A phenylalanine exposed on a loop of interleukin-2, with aliphatic and charged helical side chains nearby, marked the site addressed by this 79-residue minibinder. All structures and binding outcomes described here were estimated by computation, and none was measured.

Target, interleukin-2 from Aotus nigriceps: APTSSSTKKTQLQLEHLLLDLQMLLNGINNYKNPKLTRMLTFKFYMPKKATELKHLQCLEEELKPLEEVLNLAQSKNFHLRDTRDIISNINVLVLELKGSETTFTCEYDDDTATIIEFLNGWITFCQSIISTLT

Starting binder: GYEEILAEARRRLSPEQLEIFIETYANVLDAEDFEEYDDIDTSERRRSFAAVVARMAEQESGDAEFGERLKDLLEAFAD

A model of the two together, with the target as the first chain:
């Protein structure tokens, strides 16, 4: 069962995940670039339901595509500093937060998302879960 | 180059798959500005290109095997 110490650790991990997602989104939003506009044609899968920590499995499965898209988006005029490090941190946090449930299978929505919608969706998820812990 | 990739795609893909490949490849090229990059690993970017094109093609066709075949084809030209 969760203890005060365990709940506090989960809350801190979610706050770090939220900040990492916000860093990626802020980097993208501060960037005026036809190249980024063209990358908006790439579609990310979003889960049908994202209400519990185990649903972070669905974010984990999309981290490689996210890295690939951001690698292509890099240019001399658009530089998302430490993108690889941020995604690596997100991956570690997601693995720790989603738990060890071995039978969960992501069910993805038929409607896909742009990179901006994808990041905003998971930011909202983090905020929602944090709200339930505080 | 593009001509070599297209020649190989013509040999390995059905007419319907080839049309999807060409449309998807053009979309990534329009978003692809990485040939202006001097400070990013070209091989890594080419592998990312292969992964992105393959996934877009899988999404368009609904065929995961097609996506895998495209990835393999494009990775042969990534180095």
């Amino acid at each position: 069962a969760p203890t005060s110490s365990s709940t506090k650790k989960t809350q801190l991990q979610l706050e770090h995940l939220l900040l990492d997602l916000q860093m990626l989104l802020n980097g993208i939003n501060n960037y005026k670039n036809p190249k980024l506009t063209r990358m908006l044609t790439f579609k990310f899968y979003m889960p049908k339901k994202a209400t519990e920590l185990k649903h972070l499995q669905c974010l984990e499965e999309e981290l490689k595509p996210l890295e690939e898209v951001l690698n292509l988006a890099q240019s001399k005029n658009f530089h998302l500093r430490d993108t690889r490090d941020i995604i690596s941190n997100i991956n570690v946090l997601v693995l720790e937060l989603k738990g060890s449930e071995t039978t969960f299978t992501c069910e993805y929505d038929d409607d896909t998302a742009t990179i901006i919608e994808f990041l905003n969706g998971w930011i909202t998820f983090c905020q929602s879960i944090i709200s339930t812990l505080t | 180059g593009y001509e070599e990739i297209l020649a190989e795609a013509r040999r390995r893909l059905s007419p319907e798959q080839l049309e999807i490949f060409i449309e998807t490849y053009a979309n990534v090229l329009d978003a692809e500005d990485f040939e202006e990059y001097d400070d990013i690993d070209t091989s890594e970017r080419r592998r990312s290109f292969a992964a992105v094109v393959a996934r877009m093609a899988e999404q368009e066709s609904g065929d995961a095997e097609f996506g895998e075949r495209l990835k393999d084809l494009l990775e042969a030209f990534a180095d």

That phenylalanine, target Phe42, met Val52, Arg55 and Met56 on the binder's third helix. Earlier in this helix, binder Ser48 hydrogen-bonded to target Glu68 and Asn71, while the binder's second helix lay against target Arg38 and Met39. Each design was made by editing the incumbent, the best binder so far, which at first was the starting sequence.

## Design 1: Phe77His

Phe77His was predicted to be neutral, and the incumbent stayed. Neither ring made a steady target contact from this position in the fourth helix, which probably explains why the added polarity mattered little.

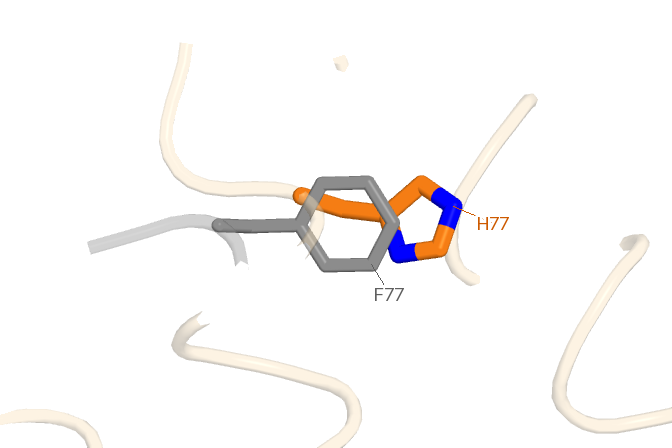
Phe77His, with the old side chain gray and the new one orange; target residues, blue in close-ups, are too distant to appear here. Here and below, any dashes link polar atoms that lie close in one sampled model; a bond that most other predictions lack is treated as absent in the text.

## Design 2: Glu32Phe, Glu44Asp, Met56Phe

Glu32Phe, Glu44Asp and Met56Phe together scored about level with the incumbent and were not kept. In the second helix, Glu32 had only grazed target Arg38, whereas Phe32 packed against target Met39, Leu72 and Ala73. In the third, Asp44 preserved the bonds to target Asn71 and Arg84, and Phe56 touched target Thr41 as well as Phe42. The extra packing brought no net gain, perhaps because contacts were lost elsewhere.

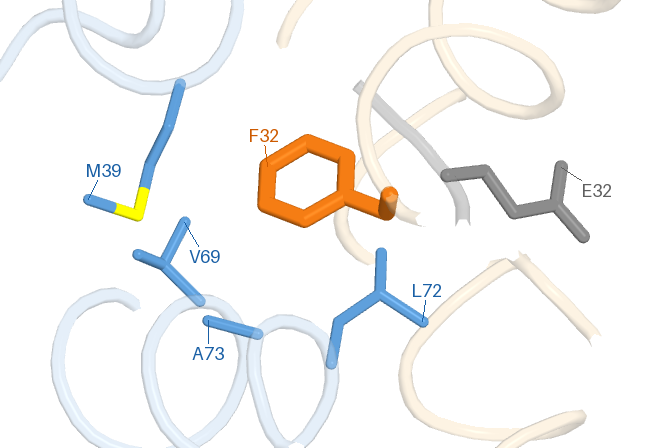
Glu32Phe beside target Met39, Val69, Leu72 and Ala73.

## Design 3: Thr24Ala, Arg45Lys, Val52Ile

Thr24Ala, Arg45Lys and Val52Ile were computed to be unfavorable as a set. Binder position 24 had no steady contact in either form. Lys45 hydrogen-bonded to the target backbone at Gln74, where arginine had used Asn71, and Ile52 kept all of valine's partners. The binder shifted, but these modest contact changes did not single out a cause.

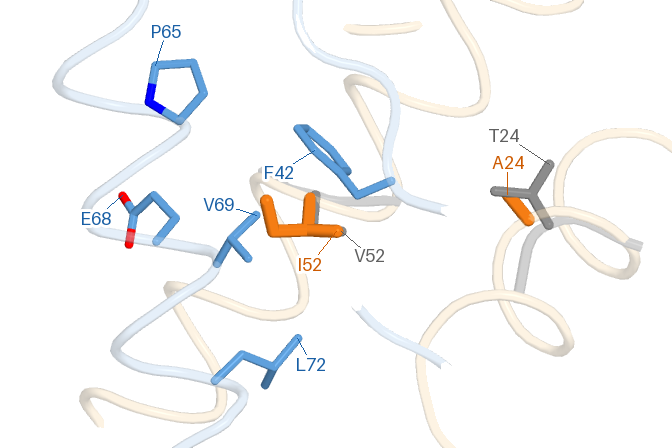
Val52Ile and Thr24Ala, with target Phe42, Pro65, Glu68, Val69 and Leu72.

## Design 4: Asp33Phe, Ser48Asp, Val52Trp

Asp33Phe, Ser48Asp and Val52Trp were predicted to be strongly deleterious. The binder could not be placed reliably, so only the old contacts offered clues. Its loop residue Asp33 had rested on target Lys35. Asp48 may have been repelled by serine's former partner, target Glu68, and tryptophan may have overfilled valine's space between target Phe42 and Leu72.

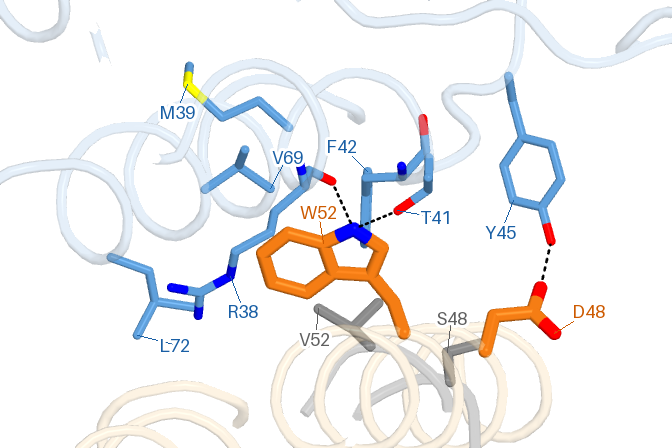
Val52Trp and Ser48Asp, with the old binder laid onto the new pose and target residues including Phe42, Tyr45 and Leu72.

## Design 5: Arg45Tyr, Phe49Lys, Gln59Val

Arg45Tyr, Phe49Lys and Gln59Val, all in the third helix, scored below the incumbent. Tyr45 still lay against target Leu72 but lost the hydrogen bond to the target's Asn71 backbone, while Lys49, like phenylalanine, only skimmed that leucine. Val59, lacking a polar side chain, gave up the bond to the target's Lys43 backbone and most contact with target Tyr45. Losing these anchors may have caused the accompanying shift in pose.

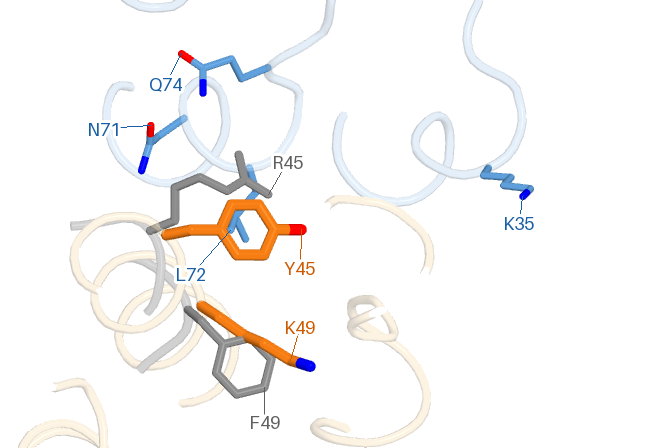
Arg45Tyr and Phe49Lys near target Lys35, Asn71, Leu72 and Gln74.

## Design 6: Ser48His, Val52Phe

With Ser48His and Val52Phe, the design was expected to be a much weaker binder. No dependable pose emerged. The original small side chains sat a helical turn apart, both against target Glu68 and Leu72, so rings there may have held the helix away from the surface.

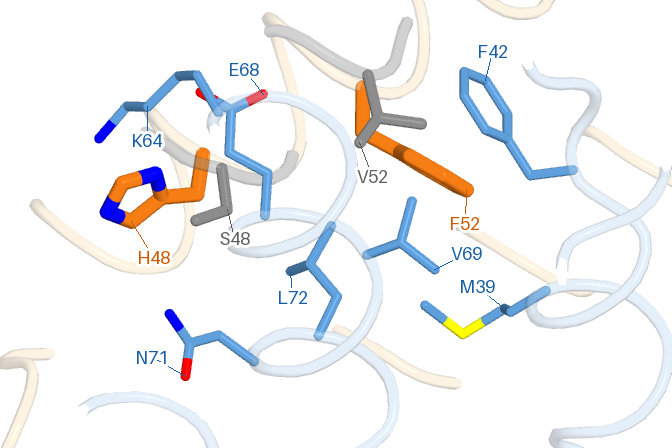
Val52Phe and Ser48His among target residues including Phe42, Glu68, Asn71 and Leu72.

## Design 7: Arg45Ile, Gln59Gly

Arg45Ile with Gln59Gly was far inferior by the score, and the binding geometry was uncertain. Neither replacement could supply the side-chain hydrogen bonds that had reached the target backbone at Asn71 and Lys43. Glycine also had no side chain to lay on target Tyr45 and may have loosened the third helix.

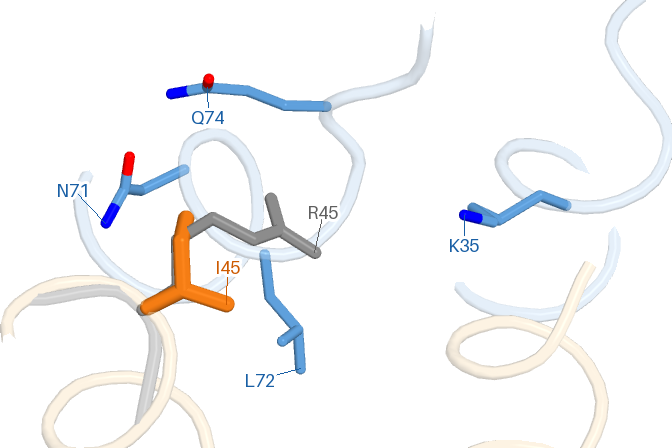
Arg45Ile with target Lys35, Asn71, Leu72 and Gln74.

## Design 8: Glu44Arg, Met56Pro

Glu44Arg and Met56Pro were computed to be highly unfavorable, with no trustworthy placement. Binder Glu44 had formed a salt bridge with target Arg84, which arginine would tend to repel. Met56 had leaned on target Phe42, and proline, lacking a backbone amide hydrogen, could have disrupted the helix there. Either edit might have sufficed.

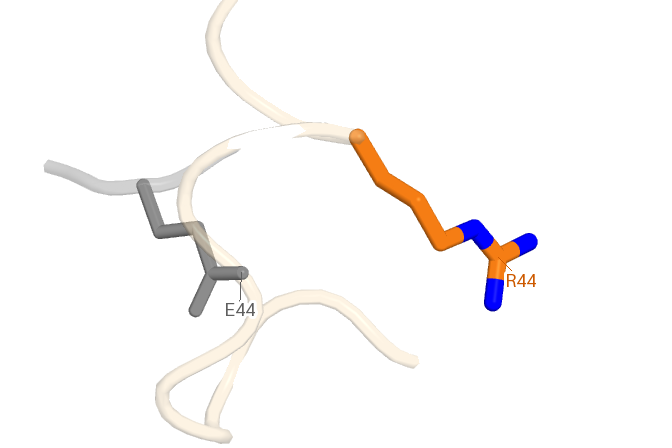
Glu44Arg, with the old binder laid onto the new pose and no target residue near enough to draw.

## Design 9: Ala31Met

Ala31Met was predicted to be beneficial, and this design became the incumbent. Alanine in the second helix had touched target Arg38 and Met39, while methionine packed against Arg38 alone, so its own contacts did not explain the gain. The effect may have been indirect: binder Asn27, Asp30 and Asp33 gained hydrogen bonds to target Thr41, Lys35 and Tyr31, respectively. Binder Arg45 also no longer sat near the like charge of target Lys35.

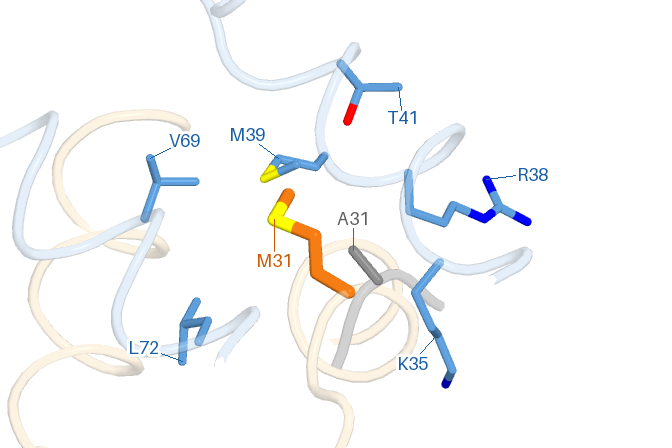
Ala31Met with target residues including Lys35, Arg38, Met39 and Thr41.

## Design 10: Met31Ala, Arg45Glu, Ser48Ala

Met31Ala, Arg45Glu and Ser48Ala scored far below the new incumbent. The binder moved, Ala31 scarcely reached target Arg38, and binder position 45 remained marginal at target Asn71 and Leu72. Without serine's hydroxyl, Ala48 lost the hydrogen bonds to target Glu68 and Asn71. That loss plausibly mattered, though it could not be separated from the reversion or the charge reversal.

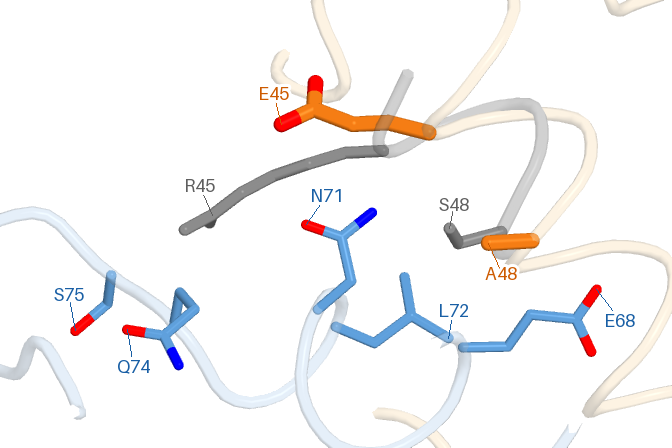
Ser48Ala and Arg45Glu beside target Glu68, Asn71, Leu72, Gln74 and Ser75.

## Design 11: Leu29Glu, Met31Ile, Met56Leu

Leu29Glu, Met31Ile and Met56Leu gave an expected binder far weaker than the incumbent. Glu29 lost leucine's faint touch on target Lys35, and Ile31 exchanged target Arg38 for Met39 and Phe42. Leu56 only brushed target Phe42, where methionine had covered both it and Thr41. Shorter, branched side chains may have fitted less well, although no edit was isolated.

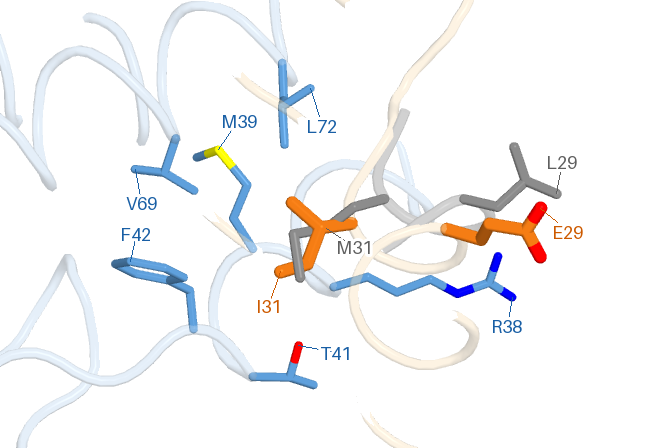
Met31Ile and Leu29Glu with target residues including Arg38, Met39 and Phe42.

## Design 12: Val52His

Val52His alone was predicted to be severely deleterious and left the pose unresolved. Valine had nestled against target Phe42, Glu68 and Leu72. A wider, polar ring probably suited this largely hydrophobic spot poorly, consistent with the earlier designs carrying tryptophan or phenylalanine there.

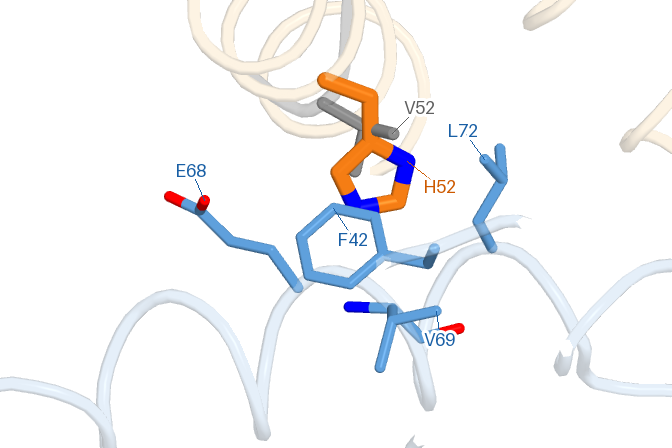
Val52His amid target Phe42, Glu68, Val69 and Leu72.

## Design 13: Met31Ile, Gln59Trp

Met31Ile plus Gln59Trp was greatly inferior by the score. Ile31 kept target Arg38 and added Met39 and Val69, while Trp59 spread over target Tyr45 and Thr112. However, binder positions 55 and 59 both lost their hydrogen bonds to the target's Lys43 backbone. Broader packing apparently did not compensate for lost polar contacts.

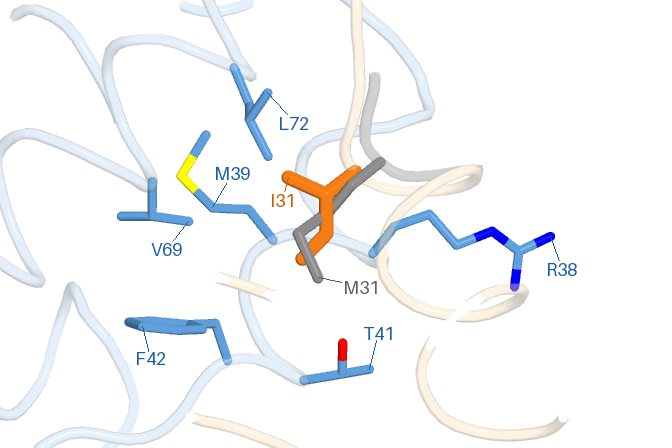
Met31Ile near target residues including Arg38, Met39 and Val69.

## Design 14: Glu36Asn, Glu44Asp

Glu36Asn and Glu44Asp were predicted to be neutral and were not adopted. Binder loop position 36 hardly met target Lys76 in either form. The shorter Asp44 retained the salt bridge to target Arg84, gained a hydrogen bond to target Asn71 and avoided the like charge of target Glu67. Loss of the salt bridge between binder Asp30 and target Arg38 may have offset this.

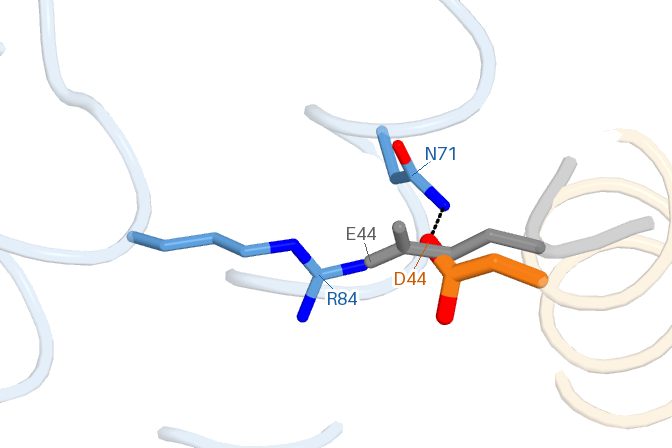
Glu44Asp with target Asn71 and Arg84.

## Design 15: Glu32Phe, Glu44Asp

Glu32Phe and Glu44Asp scored slightly above the incumbent and were carried forward alongside Met31. Phe32 kept its backbone hydrogen bond to target Lys35 and added packing against target Leu72 and Ala73, nonpolar partners better suited to a ring than a carboxylate. Asp44 again engaged target Asn71 and Arg84. The small gain belonged to the pair, which had shown no advantage alongside Ala31 and Phe56 in design 2.

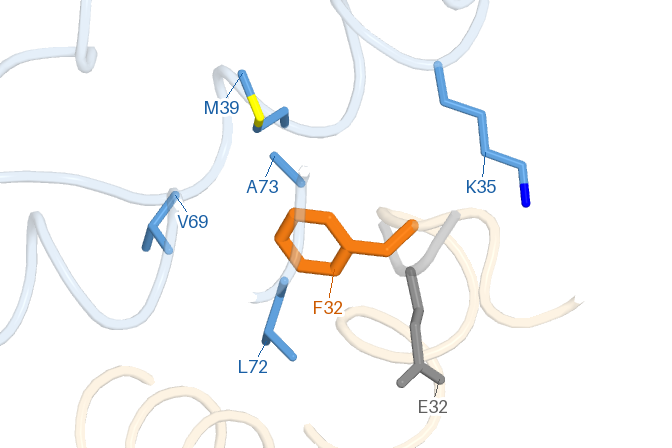
Glu32Phe beside target Lys35, Met39, Val69, Leu72 and Ala73.

## Design 16: Ile40Thr

Ile40Thr was computed to be unfavorable. Isoleucine in this binder loop had rested against target Gln74, whereas the smaller, more polar threonine made no lasting contact. The nonpolar bulk may have helped seat the loop.

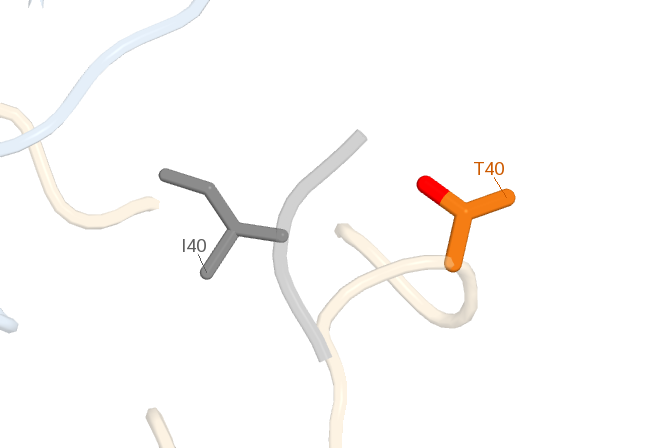
Ile40Thr, with the old binder laid onto the new pose and no target residue within drawing range.

## Design 17: Leu29Glu, Glu36His, Val52Tyr

Leu29Glu, Glu36His and Val52Tyr were expected to make a much weaker binder. Binder position 29 stayed out of steady contact, and His36 lost glutamate's hydrogen bond to target Asn77. Tyr52 retained target Phe42, Val69 and Leu72 but lost Glu68, while binder Met56 came off target Phe42. Crowding by a ring at position 52 was again a plausible contributor.

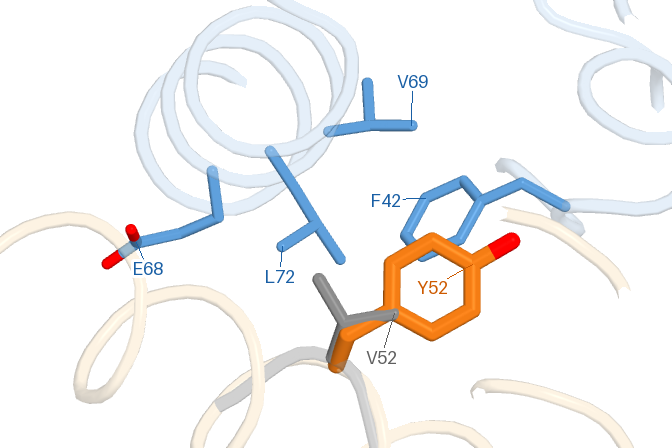
Val52Tyr among target Phe42, Glu68, Val69 and Leu72.

## Design 18: Met31Ala, Arg45Lys, Val52Ile

Met31Ala, Arg45Lys and Val52Ile were superior by the score, and all were kept. Ala31 gave up methionine's packing against target Arg38, Thr41 and Phe42, leaving only glancing contacts. Arg45 had hydrogen-bonded to the target backbone at Leu72; Lys45 instead bonded to that of Gln74 and packed against the same residue. Ile52 preserved valine's partners, while binder Phe32 gained target Val69 and binder Phe49 gained target Leu72.

Lys45 and Ile52 had also appeared in the unfavorable design 3, which carried Thr24Ala and lacked Phe32 and Asp44. Their value may therefore have depended on the surrounding sequence.

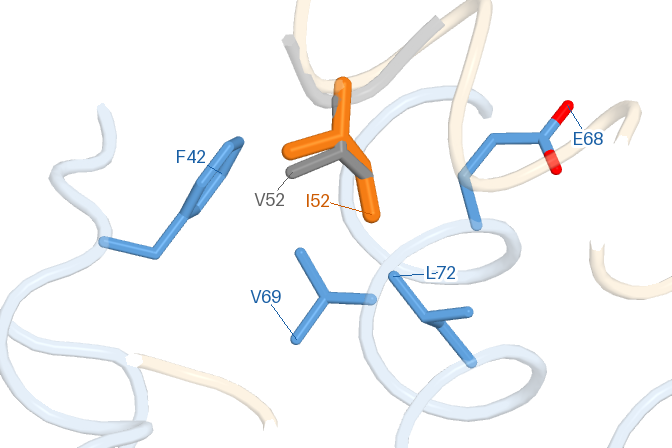
Val52Ile with target Phe42, Glu68, Val69 and Leu72.

## What the target wants

Design 18 was the overall best and scored far above the start, differing from it by Glu32Phe, Glu44Asp, Arg45Lys and Val52Ile. Its interface was predicted with confidence.

Final binder: GYEEILAEARRRLSPEQLEIFIETYANVLDAFDFEEYDDIDTSDKRRSFAAIVARMAEQESGDAEFGERLKDLLEAFAD

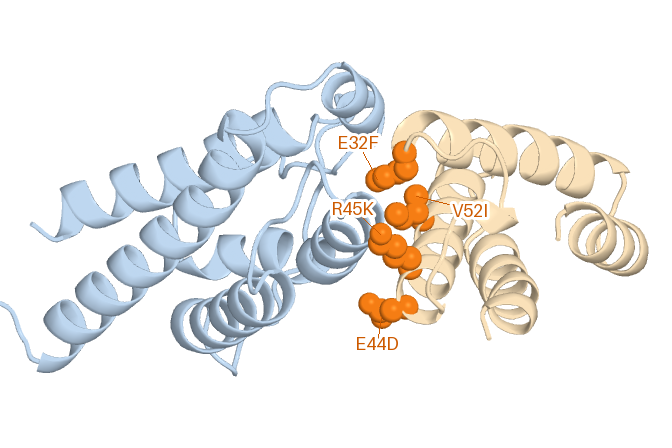
The final complex, with the target pale blue, the binder pale orange and side chains that differ from the start as orange spheres.

The predictions favored an interface carried by the binder's third helix. At its center, position 52 suited a branched aliphatic side chain, valine or isoleucine, against target Phe42, Glu68, Val69 and Leu72. Binder Ser48 supplied a small hydroxyl for target Glu68 and Asn71, and binder Met56 a flexible nonpolar contact with target Phe42.

Polar anchors flanked this center. An acid at binder position 44 paired with target Arg84, lysine or arginine at 45 could reach the target backbone, and glutamine at 59 engaged target Tyr45. Binder Arg55 bridged to target Glu62 and contacted target Phe42, Lys43, Tyr45 and Pro65, though it was never edited. Outside that helix, the favored design placed Phe32 on the target's patch of Met39, Val69, Leu72 and Ala73, paired Asp33 with target Lys35 and Arg38, and retained Ile40. Methionine at binder position 31 helped in one setting but was dispensable later.

Above all, the predictions argued against rings at binder position 52. They also disfavored threonine at 40 and, with less certainty because the edits came in groups, isoleucine at 31, charge reversal at 44 or 45, proline at 56, and replacement of Ser48 or Gln59.